Redesigning an antibody Fv against a thioredoxin-dependent peroxiredoxin

Target, thioredoxin-dependent peroxiredoxin from Actinomycetes: MDGQRLEVGDKAPDFCLPDADGNEVCLKDLGRVLIYVYPAAMTPGCTTETCDFNAASEDFDTAGMKIVGLSPDSPEKLAKFRDKYDISFPLLSDPSKETLTAYGAFGEKKNYGKVVQGVIRSTFVVEADGTLSFARYNVRAKGHVNMVAGLLDVDLTEQPGA
Starting antibody, heavy and light variable domains: VH: EVQLVESGGGLVQPGGSLRLSCAASGLTISHRSMRWVRQAPGKGLEWVSLISRKGRTHYADSVKGRFIISRHNSKNILYLQMNSLRAEDTAVYFCARQGFFNELDVWGQGTAVTVSA VL: DIQLTQSPSFLSASVGDRVTITCRASQGIIRYLAWYQQKPGRAPKLLIYAASRLKSGVPSRFSGSGSGTVFTLTISSLQPEDFATYYCQQLDNTPLTFGQGTKLEIK

Folding the sequences together gives this model.
């Protein structure tokens, strides 16, 4: 099943996925939520993106929006990632890639000019009623959190050591 | 192992002051939203105060203007400064950590405060 | 402020019984509700978060349900160690109020 890209206004695909501690986190429990997809924990780009979201997460929460991360990494790898960088929000595990595929965040991408199957760095906002209100595919890790905050009108306060 | 340990409770006269401490190990208090919750003898739980990761504070109306939540980041200690104490402030005071769904997932053992003439 | 009313305030039951405790919020809180267990002289312990999610390490005989304004905690087969007081807490808006508690006594 190749994932089709979601459009604003679509019903976001439902999920229940384990976090780094094995606790179940379901979309329906999150209210308004930003979901960011990253290919692999502990890599430089994914670390930058995750730490930038972590530093901004209180500002997003003040704007009424929770943050969760989504990757194909195992809960055990995500626990190491969370602990090393003291991440305050759930890092959700999708090893089967079913949820990633349903969001259109797993599929064909170019890597050194070759087309491969892989995780597509993406960011989504799902409203409390399950409706997608923001979707960006093929995002760059550097500077992404500031750009998304600007697009979502989230006022970022001074961040500790950016 | 994540642990919170409260201290500083005791007997104090009405109108007096007392500072509670909550020492954390296995977690960094400045990276989590932290809470104080109290329980009067034979009564239920009452939320008292919180401090967010960015240092924003909120208080129950019953303590607003009299209690100050704060933290010392390098010592990893949460504080509750309690001023103008009243008999109704008599309680066991717990510190707690907020989880992602705002639930209180780690609790200290509590420290007892008695306000009496 | 959001008030939480638990029912019943006291409950007496036998080992093996199914026990249900209800928490009603004065306004909608979506699924921002937690349940805690507190034994005498001890700190509260988290059982359920997000109305229905079981905290890791909590026995599966505990379950939570509900959304909006009415929530329940169920113990499917009461055990002697379940003698305790149970609290709900709303987590939607400050002040983050608790229910008044339900004391569960074993017959």
């Amino acid at each position: 099943m190749d994932g089709q890209r979601l459009e604003v206004g679509d019903k976001a695909p439902d999920f229940c996925l384990p976090d780094a501690d094995g606790n179940e986190v379901c979309l329906k429990d999150l209210g308004r939520v930003l979901i960011y997809v990253y290919p692999a924990a502990m890599t430089p780009g994914c670390t930058t993106e995750t730490c930038d979201f972590n530093a901004a997460s209180e500002d997003f929460d003040t704007a009424g929006m929770k943050i969760v991360g989504l990757s194909p990494d195992s809960p055990e790898k995500l626990a190491k990632f969370r602990d090393k960088y003291d991440i305050s929000f759930p890092l959700l595990s999708d090893p089967s890639k079913e949820t990633l595929t349903a969001y259109g965040a797993f599929g064909e991408k170019k890597n050194y000019g070759k087309v491969v199957q892989g995780v597509i760095r993406s960011t989504f906002v799902v409203e409390a009623d399950g409706t997608l209100s923001f979707a960006r595919y093929n995002v760059r890790a550097k500077g992404h959190v500031n750009m998304v905050a600007g697009l979502l009108d989230v006022d970022l306060t001074e961040q500790p050591g950016a | 192992e994540v642990q919170l340990v409260e201290s500083g409770g005791g007997l104090v006269q009405p109108g007096g002051s007392l500072r509670l401490s909550c020492a954390a190990s296995g977690l960094t208090i400045s990276h989590r939203s932290m809470r104080w919750v109290r329980q009067a003898p034979g009564k239920g739980l009452e939320w008292v105060s919180l401090i967010s990761r960015k240092g924003r504070t909120h208080y129950a109306d019953s303590v607003k203007g009299r209690f100050i939540i704060s933290r010392h980041n390098s010592k990893n200690i949460l504080y509750l400064q309690m001023n103008s104490l009243r008999a109704e402030d008599t309680a066991v005071y717990f510190c707690a950590r907020q989880g992602f769904f705002n639930e209180l997932d780690v609790w200290g053992q509590g420290t007892a405060v008695t306000v009496s003439a | 402020d959001i008030q939480l009313t638990q029912s019943p305030s006291f409950l007496s039951a036998s080992v093996g019984d199914r026990v249900t405790i209800t928490c009603r919020a004065s306004q909608g809180i979506i699924r921002y509700l937690a349940w805690y267990q507190q034994k005498p002289g001890r700190a509260p312990k988290l059982l359920i978060y997000a109305a229905s999610r079981l905290k890791s390490g909590v026995p599966s005989r505990f379950s939570g349900s509900g959304s909006g304004t009415v929530f329940t905690l169920t113990i499917s087969s009461l055990q002697p160690e379940d003698f305790a007081t149970y609290y709900c807490q709303q987590l939607d808006n400050t002040p983050l109020t608790f229910g008044q508690g339900t004391k569960l006594e074993i017959k």

Everything below, structures and outcomes alike, is computed rather than measured: binding is judged by how favorably a model scores the interface. Residues are counted sequentially along each chain; H: and L: mark the antibody's heavy and light chains, and residues without a prefix belong to the target.

Design 1. The swap is H:H58Y, in the second heavy-chain binding loop (CDR-H2). The incumbent is the starting antibody, and the model cannot settle on a placement for it, so no contact of H:H58 can be trusted. The larger, more aromatic tyrosine is expected to hurt binding. The new design has no reliable placement either, so the contacts offer no explanation. The starting antibody remains the incumbent.

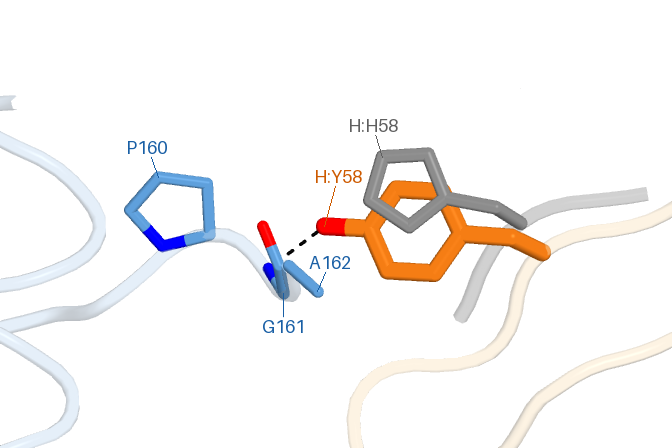
Close-up of H:H58Y, with the old side chain in gray, the new one in orange and the target's P160, G161 and A162 in blue. These views use one predicted model apiece and draw its polar contacts as dashes; the text follows the consensus of the predictions, so the two can differ.

Design 2. Two swaps go in together, H:R56Y in CDR-H2 and L:Y32I in the first light-chain loop (CDR-L1). One trades a positive charge for an aromatic ring, the other an aromatic ring for a smaller aliphatic chain. Neither old residue has a dependable contact, since the incumbent is still unplaced. Computed binding goes down. The model still finds no trustworthy arrangement, so the drop can be neither explained nor assigned to one swap. The incumbent stays.

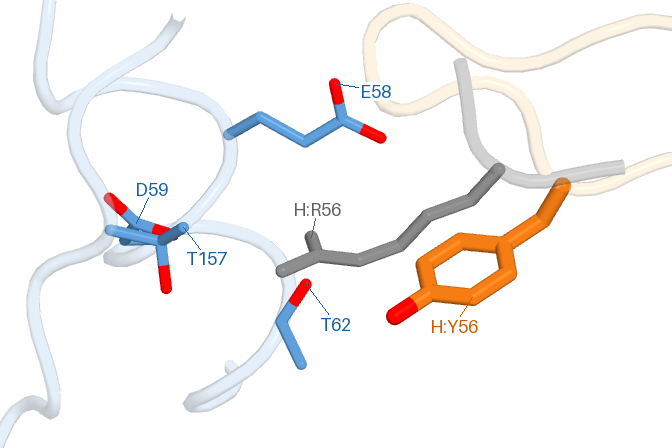
Close-up of H:R56Y, old side chain gray and new one orange, with the target's E58, D59, T62 and T157.

Design 3. L:Y32 changes again, this time to arginine: L:Y32R. The tyrosine has no contact that can be relied on. The swap brings a large predicted gain. The model now places the antibody with confidence, and the side chain of L:R32 hydrogen-bonds to the backbone of L30. Arginine is long, charged and rich in hydrogen-bonding groups, which probably helps it reach that backbone. The incumbent is now the starting antibody plus L:Y32R.

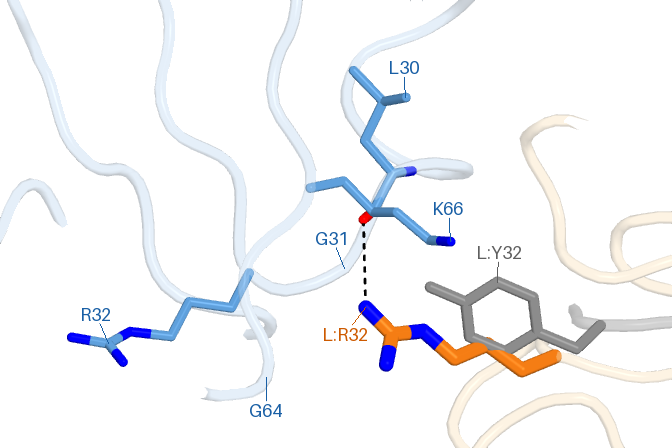
Close-up of L:Y32R, old side chain gray and new one orange, with the target's L30, G31, R32, G64 and K66.

Design 4. The pair is H:H58D + H:F100L. In the incumbent, H:H58 holds no lasting contact with the target. H:F100, in the third heavy-chain loop (CDR-H3), lies against L30, K66, V68, F89 and P90, and its backbone hydrogen-bonds to K66. The pair is predicted to bind far worse, and the confident placement disappears. Leucine is greasy but smaller than phenylalanine and has no ring, so it may fill this mostly nonpolar patch poorly. Still, the two swaps came together and the blame cannot be divided. The incumbent stays.

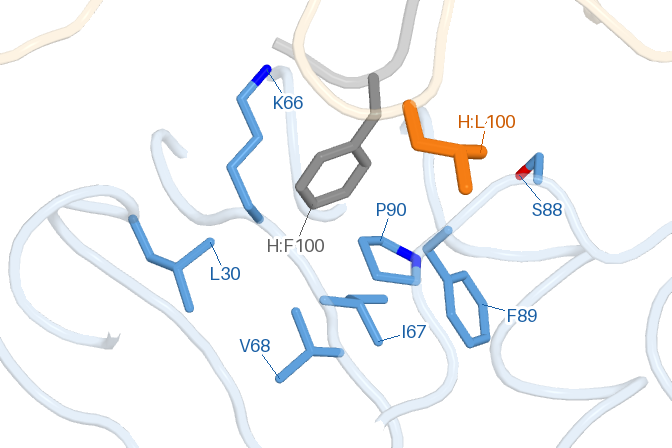
Close-up of H:F100L, old side chain gray and new one orange, with the target's L30, K66, I67, V68, S88, F89 and P90.

Design 5. Two serines arrive at once, H:R56S + H:N102S. H:R56 forms salt bridges with E58 and D59 and rests against Q159, while H:N102, in CDR-H3, hydrogen-bonds to K66. This is a large predicted loss, and again no reliable placement survives. Serine is short and uncharged, so it cannot replace arginine's salt bridges to the acidic pair, which is a likely part of the problem. How much each swap contributes is unknown. The incumbent stays.

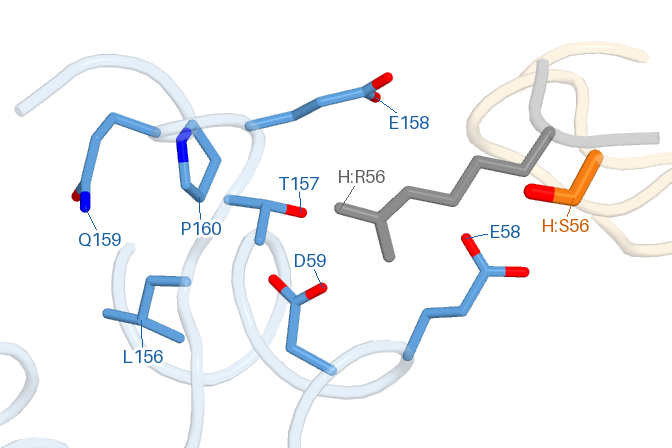
Close-up of H:R56S, old side chain gray and new one orange, with the target's E58, D59, L156, T157, E158, Q159 and P160.

Design 6. H:F100Y adds one hydroxyl to the ring that lies against L30, K66, V68, F89 and P90; the backbone of H:F100 also hydrogen-bonds to K66. The swap is expected to reduce affinity sharply. The tyrosine keeps the same neighbors and its side chain gains a hydrogen bond to the backbone of I67, but the backbone bond to K66 is gone, and so is the one from H:N102 to K66. The added polar group seems to cost more in lost K66 bonds than it earns. The incumbent stays.

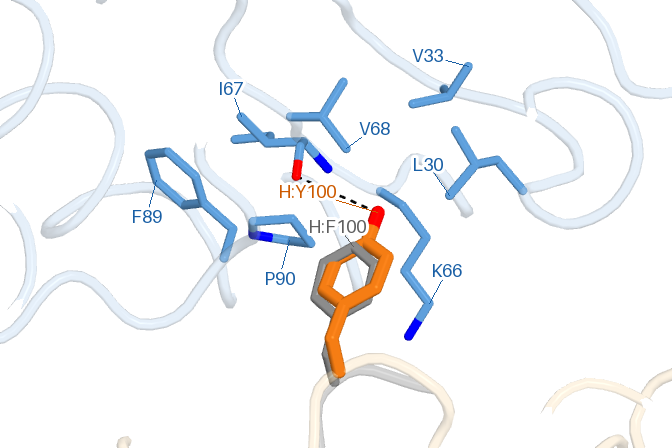
Close-up of H:F100Y, old side chain gray and new one orange, with the target's L30, V33, K66, I67, V68, F89 and P90.

Design 7. H:K54Y removes a positive charge from CDR-H2. H:K54 is busy: its side chain hydrogen-bonds to the backbone of A55 and forms a salt bridge with D59, its backbone hydrogen-bonds to E58, and it lies against E58 as well. Computed binding falls a long way, and the model loses its confident placement. Tyrosine brings bulk but no charge to pair with D59, which is a plausible reason for the fall. The incumbent stays.

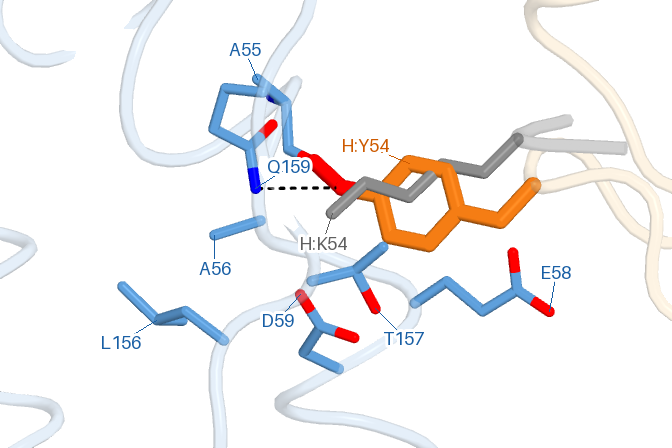
Close-up of H:K54Y, old side chain gray and new one orange, with the target's A55, A56, E58, D59, L156, T157 and Q159.

Design 8. H:N102S tests serine at this CDR-H3 position on its own. The asparagine hydrogen-bonds to K66. The swap is expected to hurt badly. The serine has no lasting contact with the target, probably because its side chain is shorter. Two contacts appear elsewhere, a backbone hydrogen bond from H:R53 to E58 and L:R31 resting against K28, but they do not make up the difference. Serine at H:102 is therefore costly in the model even without the H:R56 change. The incumbent stays.

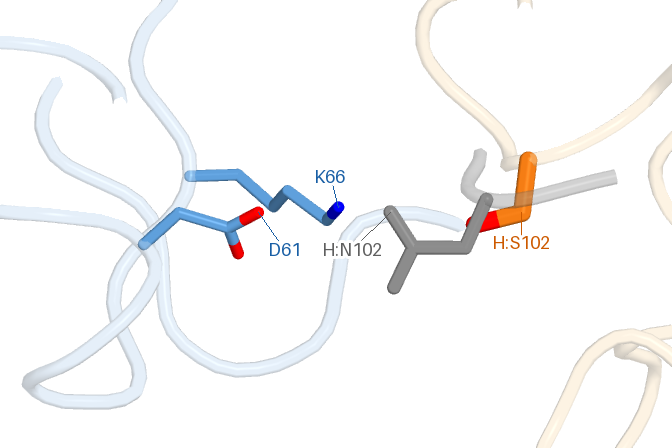
Close-up of H:N102S, old side chain gray and new one orange, with the target's D61 and K66.

Design 9. H:N102E puts a negative charge where the asparagine hydrogen-bonds to K66. On paper, an acid facing a lysine looks attractive. The design is nonetheless predicted to bind far worse. The glutamate does form a salt bridge with K66, but it also sits close to D61, another negative charge, and that repulsion may outweigh the attraction. New contacts elsewhere, H:R32 in a salt bridge with D86, the backbone of H:R53 bonded to E58 and H:K54 against Q159, do not rescue it. The incumbent stays.

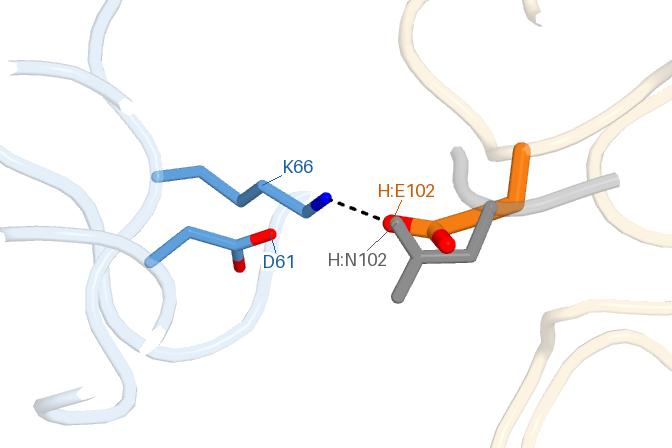
Close-up of H:N102E, old side chain gray and new one orange, with the target's D61 and K66.

Design 10. L:R31Y exchanges charge for an aromatic ring in CDR-L1, next door to L:R32. The arginine makes a salt bridge with D29. A predicted loss follows, plain but not among the largest. The tyrosine settles against G31 instead, and L:R32 ends up near K66, which carries the same charge. Losing the charge pair with D29 is the likeliest cause. The incumbent stays.

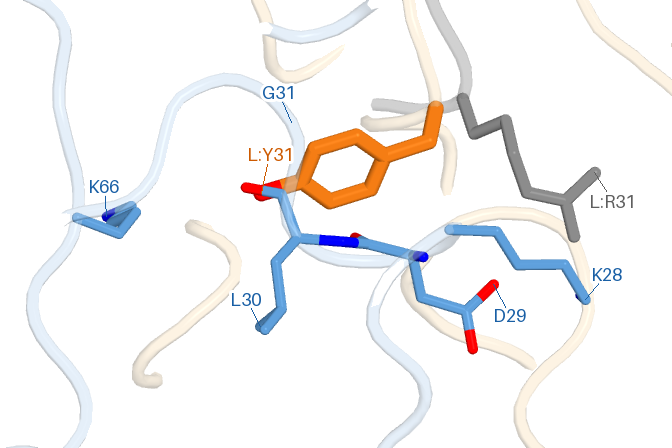
Close-up of L:R31Y, old side chain gray and new one orange, with the target's K28, D29, L30, G31 and K66.

Design 11. H:R32Q + H:R53L removes two positive charges. H:R32, in the first heavy-chain loop (CDR-H1), only grazes S88. H:R53, in CDR-H2, does much more: its side chain hydrogen-bonds to the backbone of N54 and to S57 and S88, and it also lies against S88. Together the swaps are expected to weaken binding. The glutamine finds no lasting contact, and the leucine makes only slight contact with E58 and S88. Leucine cannot form side-chain hydrogen bonds, which may explain much of the loss, though the pair does not separate the two effects. The incumbent stays.

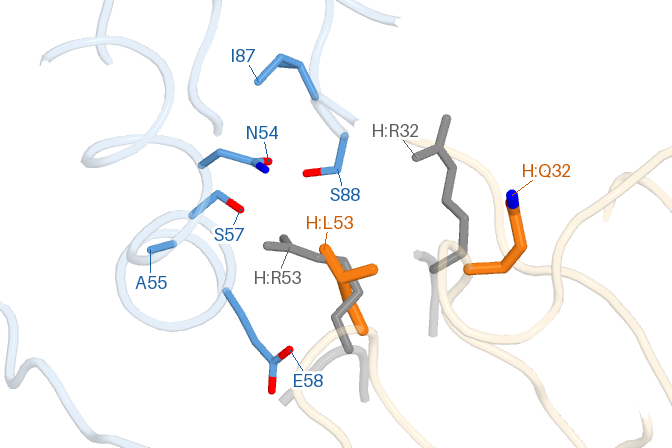
Close-up of H:R53L and H:R32Q, old side chains gray and new ones orange, with the target's N54, A55, S57, E58, I87 and S88.

Design 12. H:R53D reverses the charge at the same CDR-H2 position, where the arginine bonds to the backbone of N54 and to S57 and S88. Computed binding drops steeply. The aspartate keeps a hydrogen bond to S88 but lies near E58, so two negative charges face each other. H:K54 shifts too: it gains a hydrogen bond to the backbone of N54 and contact with A55, but loses its backbone bond to E58 and its salt bridge with D59. Repulsion from E58 is a reasonable explanation. The incumbent stays.

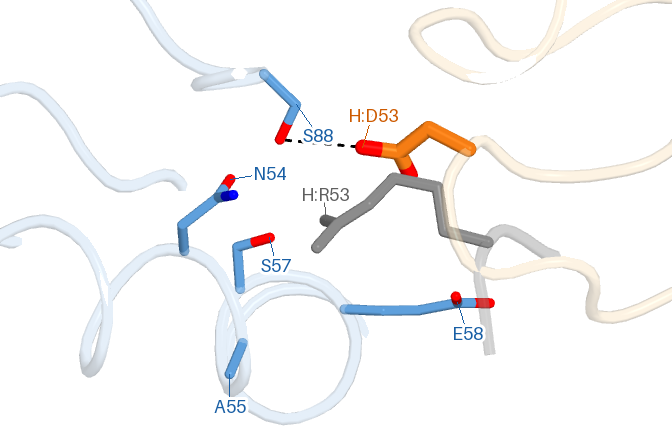
Close-up of H:R53D, old side chain gray and new one orange, with the target's N54, A55, S57, E58 and S88.

Design 13. H:S33Y puts a large aromatic residue in CDR-H1, where the serine has no lasting contact with the target. The swap is expected to enhance affinity, a plain gain. The tyrosine lies against E58 and hydrogen-bonds to D61. Nearby, H:R32 picks up a salt bridge with D86, and the backbone of H:R53 bonds to E58. Tyrosine has the size and the hydroxyl to use a spot that serine leaves empty, which probably accounts for the gain. The incumbent now carries L:Y32R and H:S33Y.

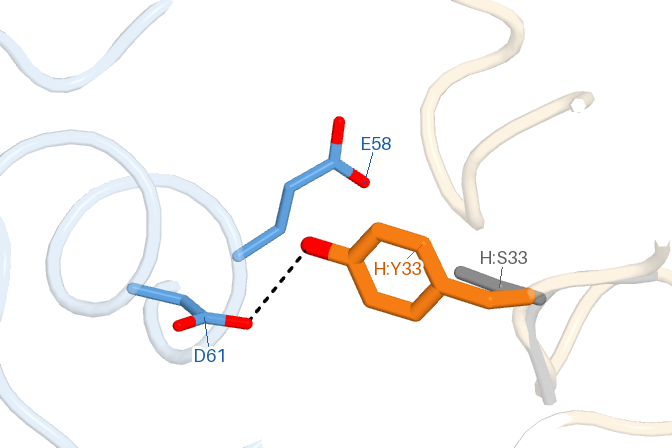
Close-up of H:S33Y, old side chain gray and new one orange, with the target's E58 and D61.

Design 14. H:F100L returns, now alone and on the new incumbent. The phenylalanine lies against L30, K66, I67, V68, F89 and P90, with its backbone bonded to K66. Again the predicted loss is large, and the confident placement vanishes. This time no second swap shares the blame: leucine by itself is costly here. Its smaller, ringless side chain probably covers too little of the patch. The incumbent stays.

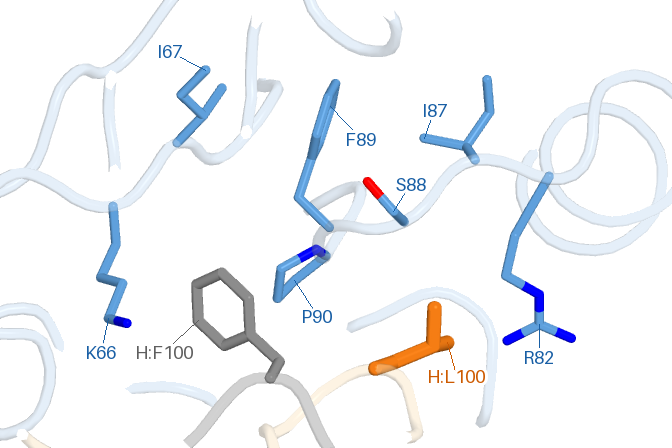
Close-up of H:F100L, old side chain gray and new one orange, with the target's K66, I67, R82, I87, S88, F89 and P90.

Design 15. The pair is H:R32N + H:S52T. H:R32 holds its salt bridge with D86, and H:S52, in CDR-H2, hydrogen-bonds to E58. The design is predicted to bind better, by a plain margin. The asparagine has no lasting contact, so the D86 salt bridge is lost. The threonine keeps the bond to E58 and also rests against it, perhaps thanks to its extra methyl group. H:K54 regains a hydrogen bond to the backbone of A55, while H:R53 gives up its bond to the backbone of N54. Which swap drives the gain is not known. Both are carried forward, joining L:Y32R and H:S33Y in the incumbent.

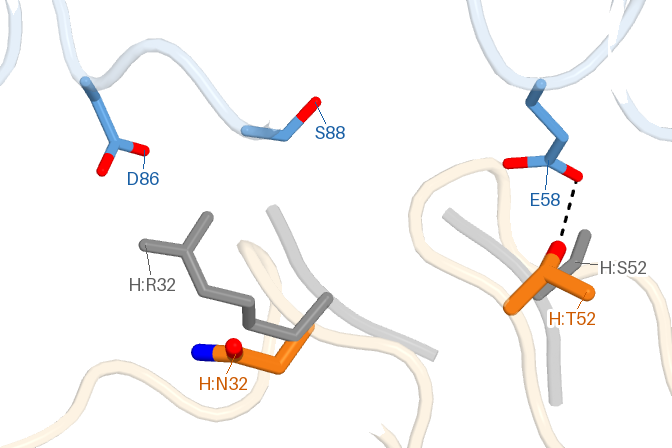
Close-up of H:S52T and H:R32N, old side chains gray and new ones orange, with the target's E58, D86 and S88.

Design 16. H:F101R places a positive charge in CDR-H3, where the phenylalanine lies against D29 and L30. The change is expected to hurt severely. The arginine makes only light contact with V25, D29 and L30, and its neighbor H:F100 loses its hold on L30, I67 and V68. Even with an acid nearby, a charged chain seems a poor substitute for a greasy ring here. The incumbent stays.

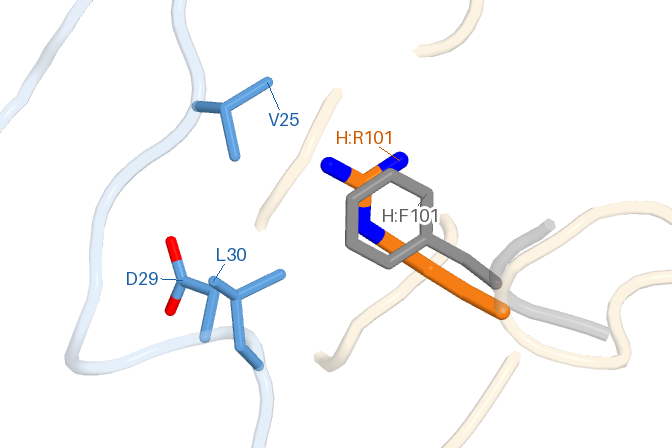
Close-up of H:F101R, old side chain gray and new one orange, with the target's V25, D29 and L30.

Design 17. L:N93G strips the side chain from a residue in the third light-chain loop (CDR-L3). The asparagine has no lasting contact with the target. Computed binding is essentially unchanged. The glycine touches nothing either, which fits a position that takes no direct part in the interface. The incumbent stays.

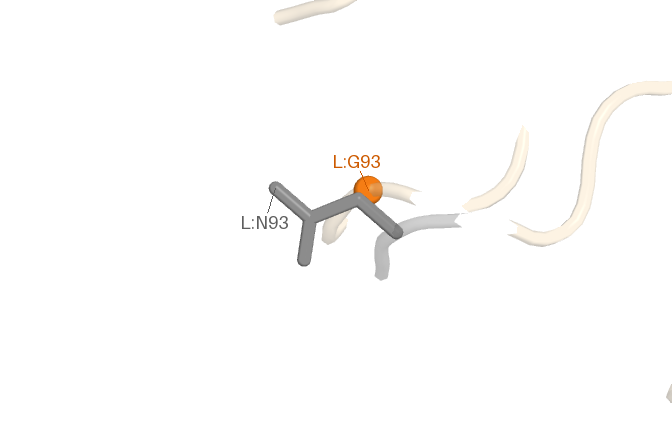
Close-up of L:N93G, old side chain gray and new one orange, with no target residue close enough to be drawn.

The best design overall is the one from design 15, carrying L:Y32R, H:S33Y, H:R32N and H:S52T. It is predicted to bind far better than the starting antibody, with a confidently modelled interface.

Final design: VH: EVQLVESGGGLVQPGGSLRLSCAASGLTISHNYMRWVRQAPGKGLEWVSLITRKGRTHYADSVKGRFIISRHNSKNILYLQMNSLRAEDTAVYFCARQGFFNELDVWGQGTAVTVSA VL: DIQLTQSPSFLSASVGDRVTITCRASQGIIRRLAWYQQKPGRAPKLLIYAASRLKSGVPSRFSGSGSGTVFTLTISSLQPEDFATYYCQQLDNTPLTFGQGTKLEIK

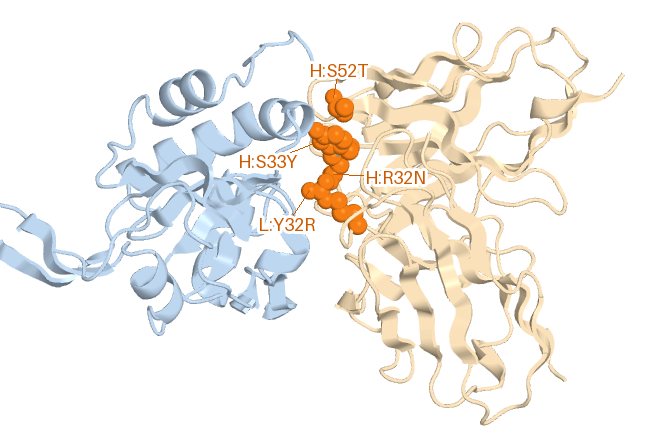
The whole final complex, target pale blue and antibody pale orange, with the side chains that differ from the start shown as orange spheres.

What this target wants from a binder, as far as the predictions go, is greasy rings in the center and positive charge around them. The nonpolar patch of L30, I67, V68, F89 and P90 favors phenylalanine at H:100; leucine and even tyrosine are costly there. H:F101, against D29 and L30, should also stay aromatic rather than become arginine.

The acidic stretch around E58 and D59 favors positive side chains in CDR-H2. Lysine at H:54 is strongly preferred to tyrosine, and arginine at H:53 to aspartate. Leucine at H:53 and serine at H:56 also look unfavorable, but each was tried only alongside another swap. Tyrosine at H:33 and, less certainly, threonine at H:52 add contact with E58. The salt bridge from H:R32 to D86 appears dispensable, since the design that lost it still improved.

H:102 favors a neutral asparagine that can bond to K66: serine loses the contact, and glutamate comes too close to D61. On the light chain, arginine suits both L:31, where it pairs with D29, and L:32, where it reaches the backbone of L30. L:R53 forms modelled salt bridges with E24 and D29 but was never varied, so its importance is untested. L:N93 can change to glycine at no predicted cost, while the evidence at H:58 is too thin for a rule.

The predictions thus favor keeping the two phenylalanines, matching the target's acids with lysine or arginine, and avoiding new negative charge near E58 or D61.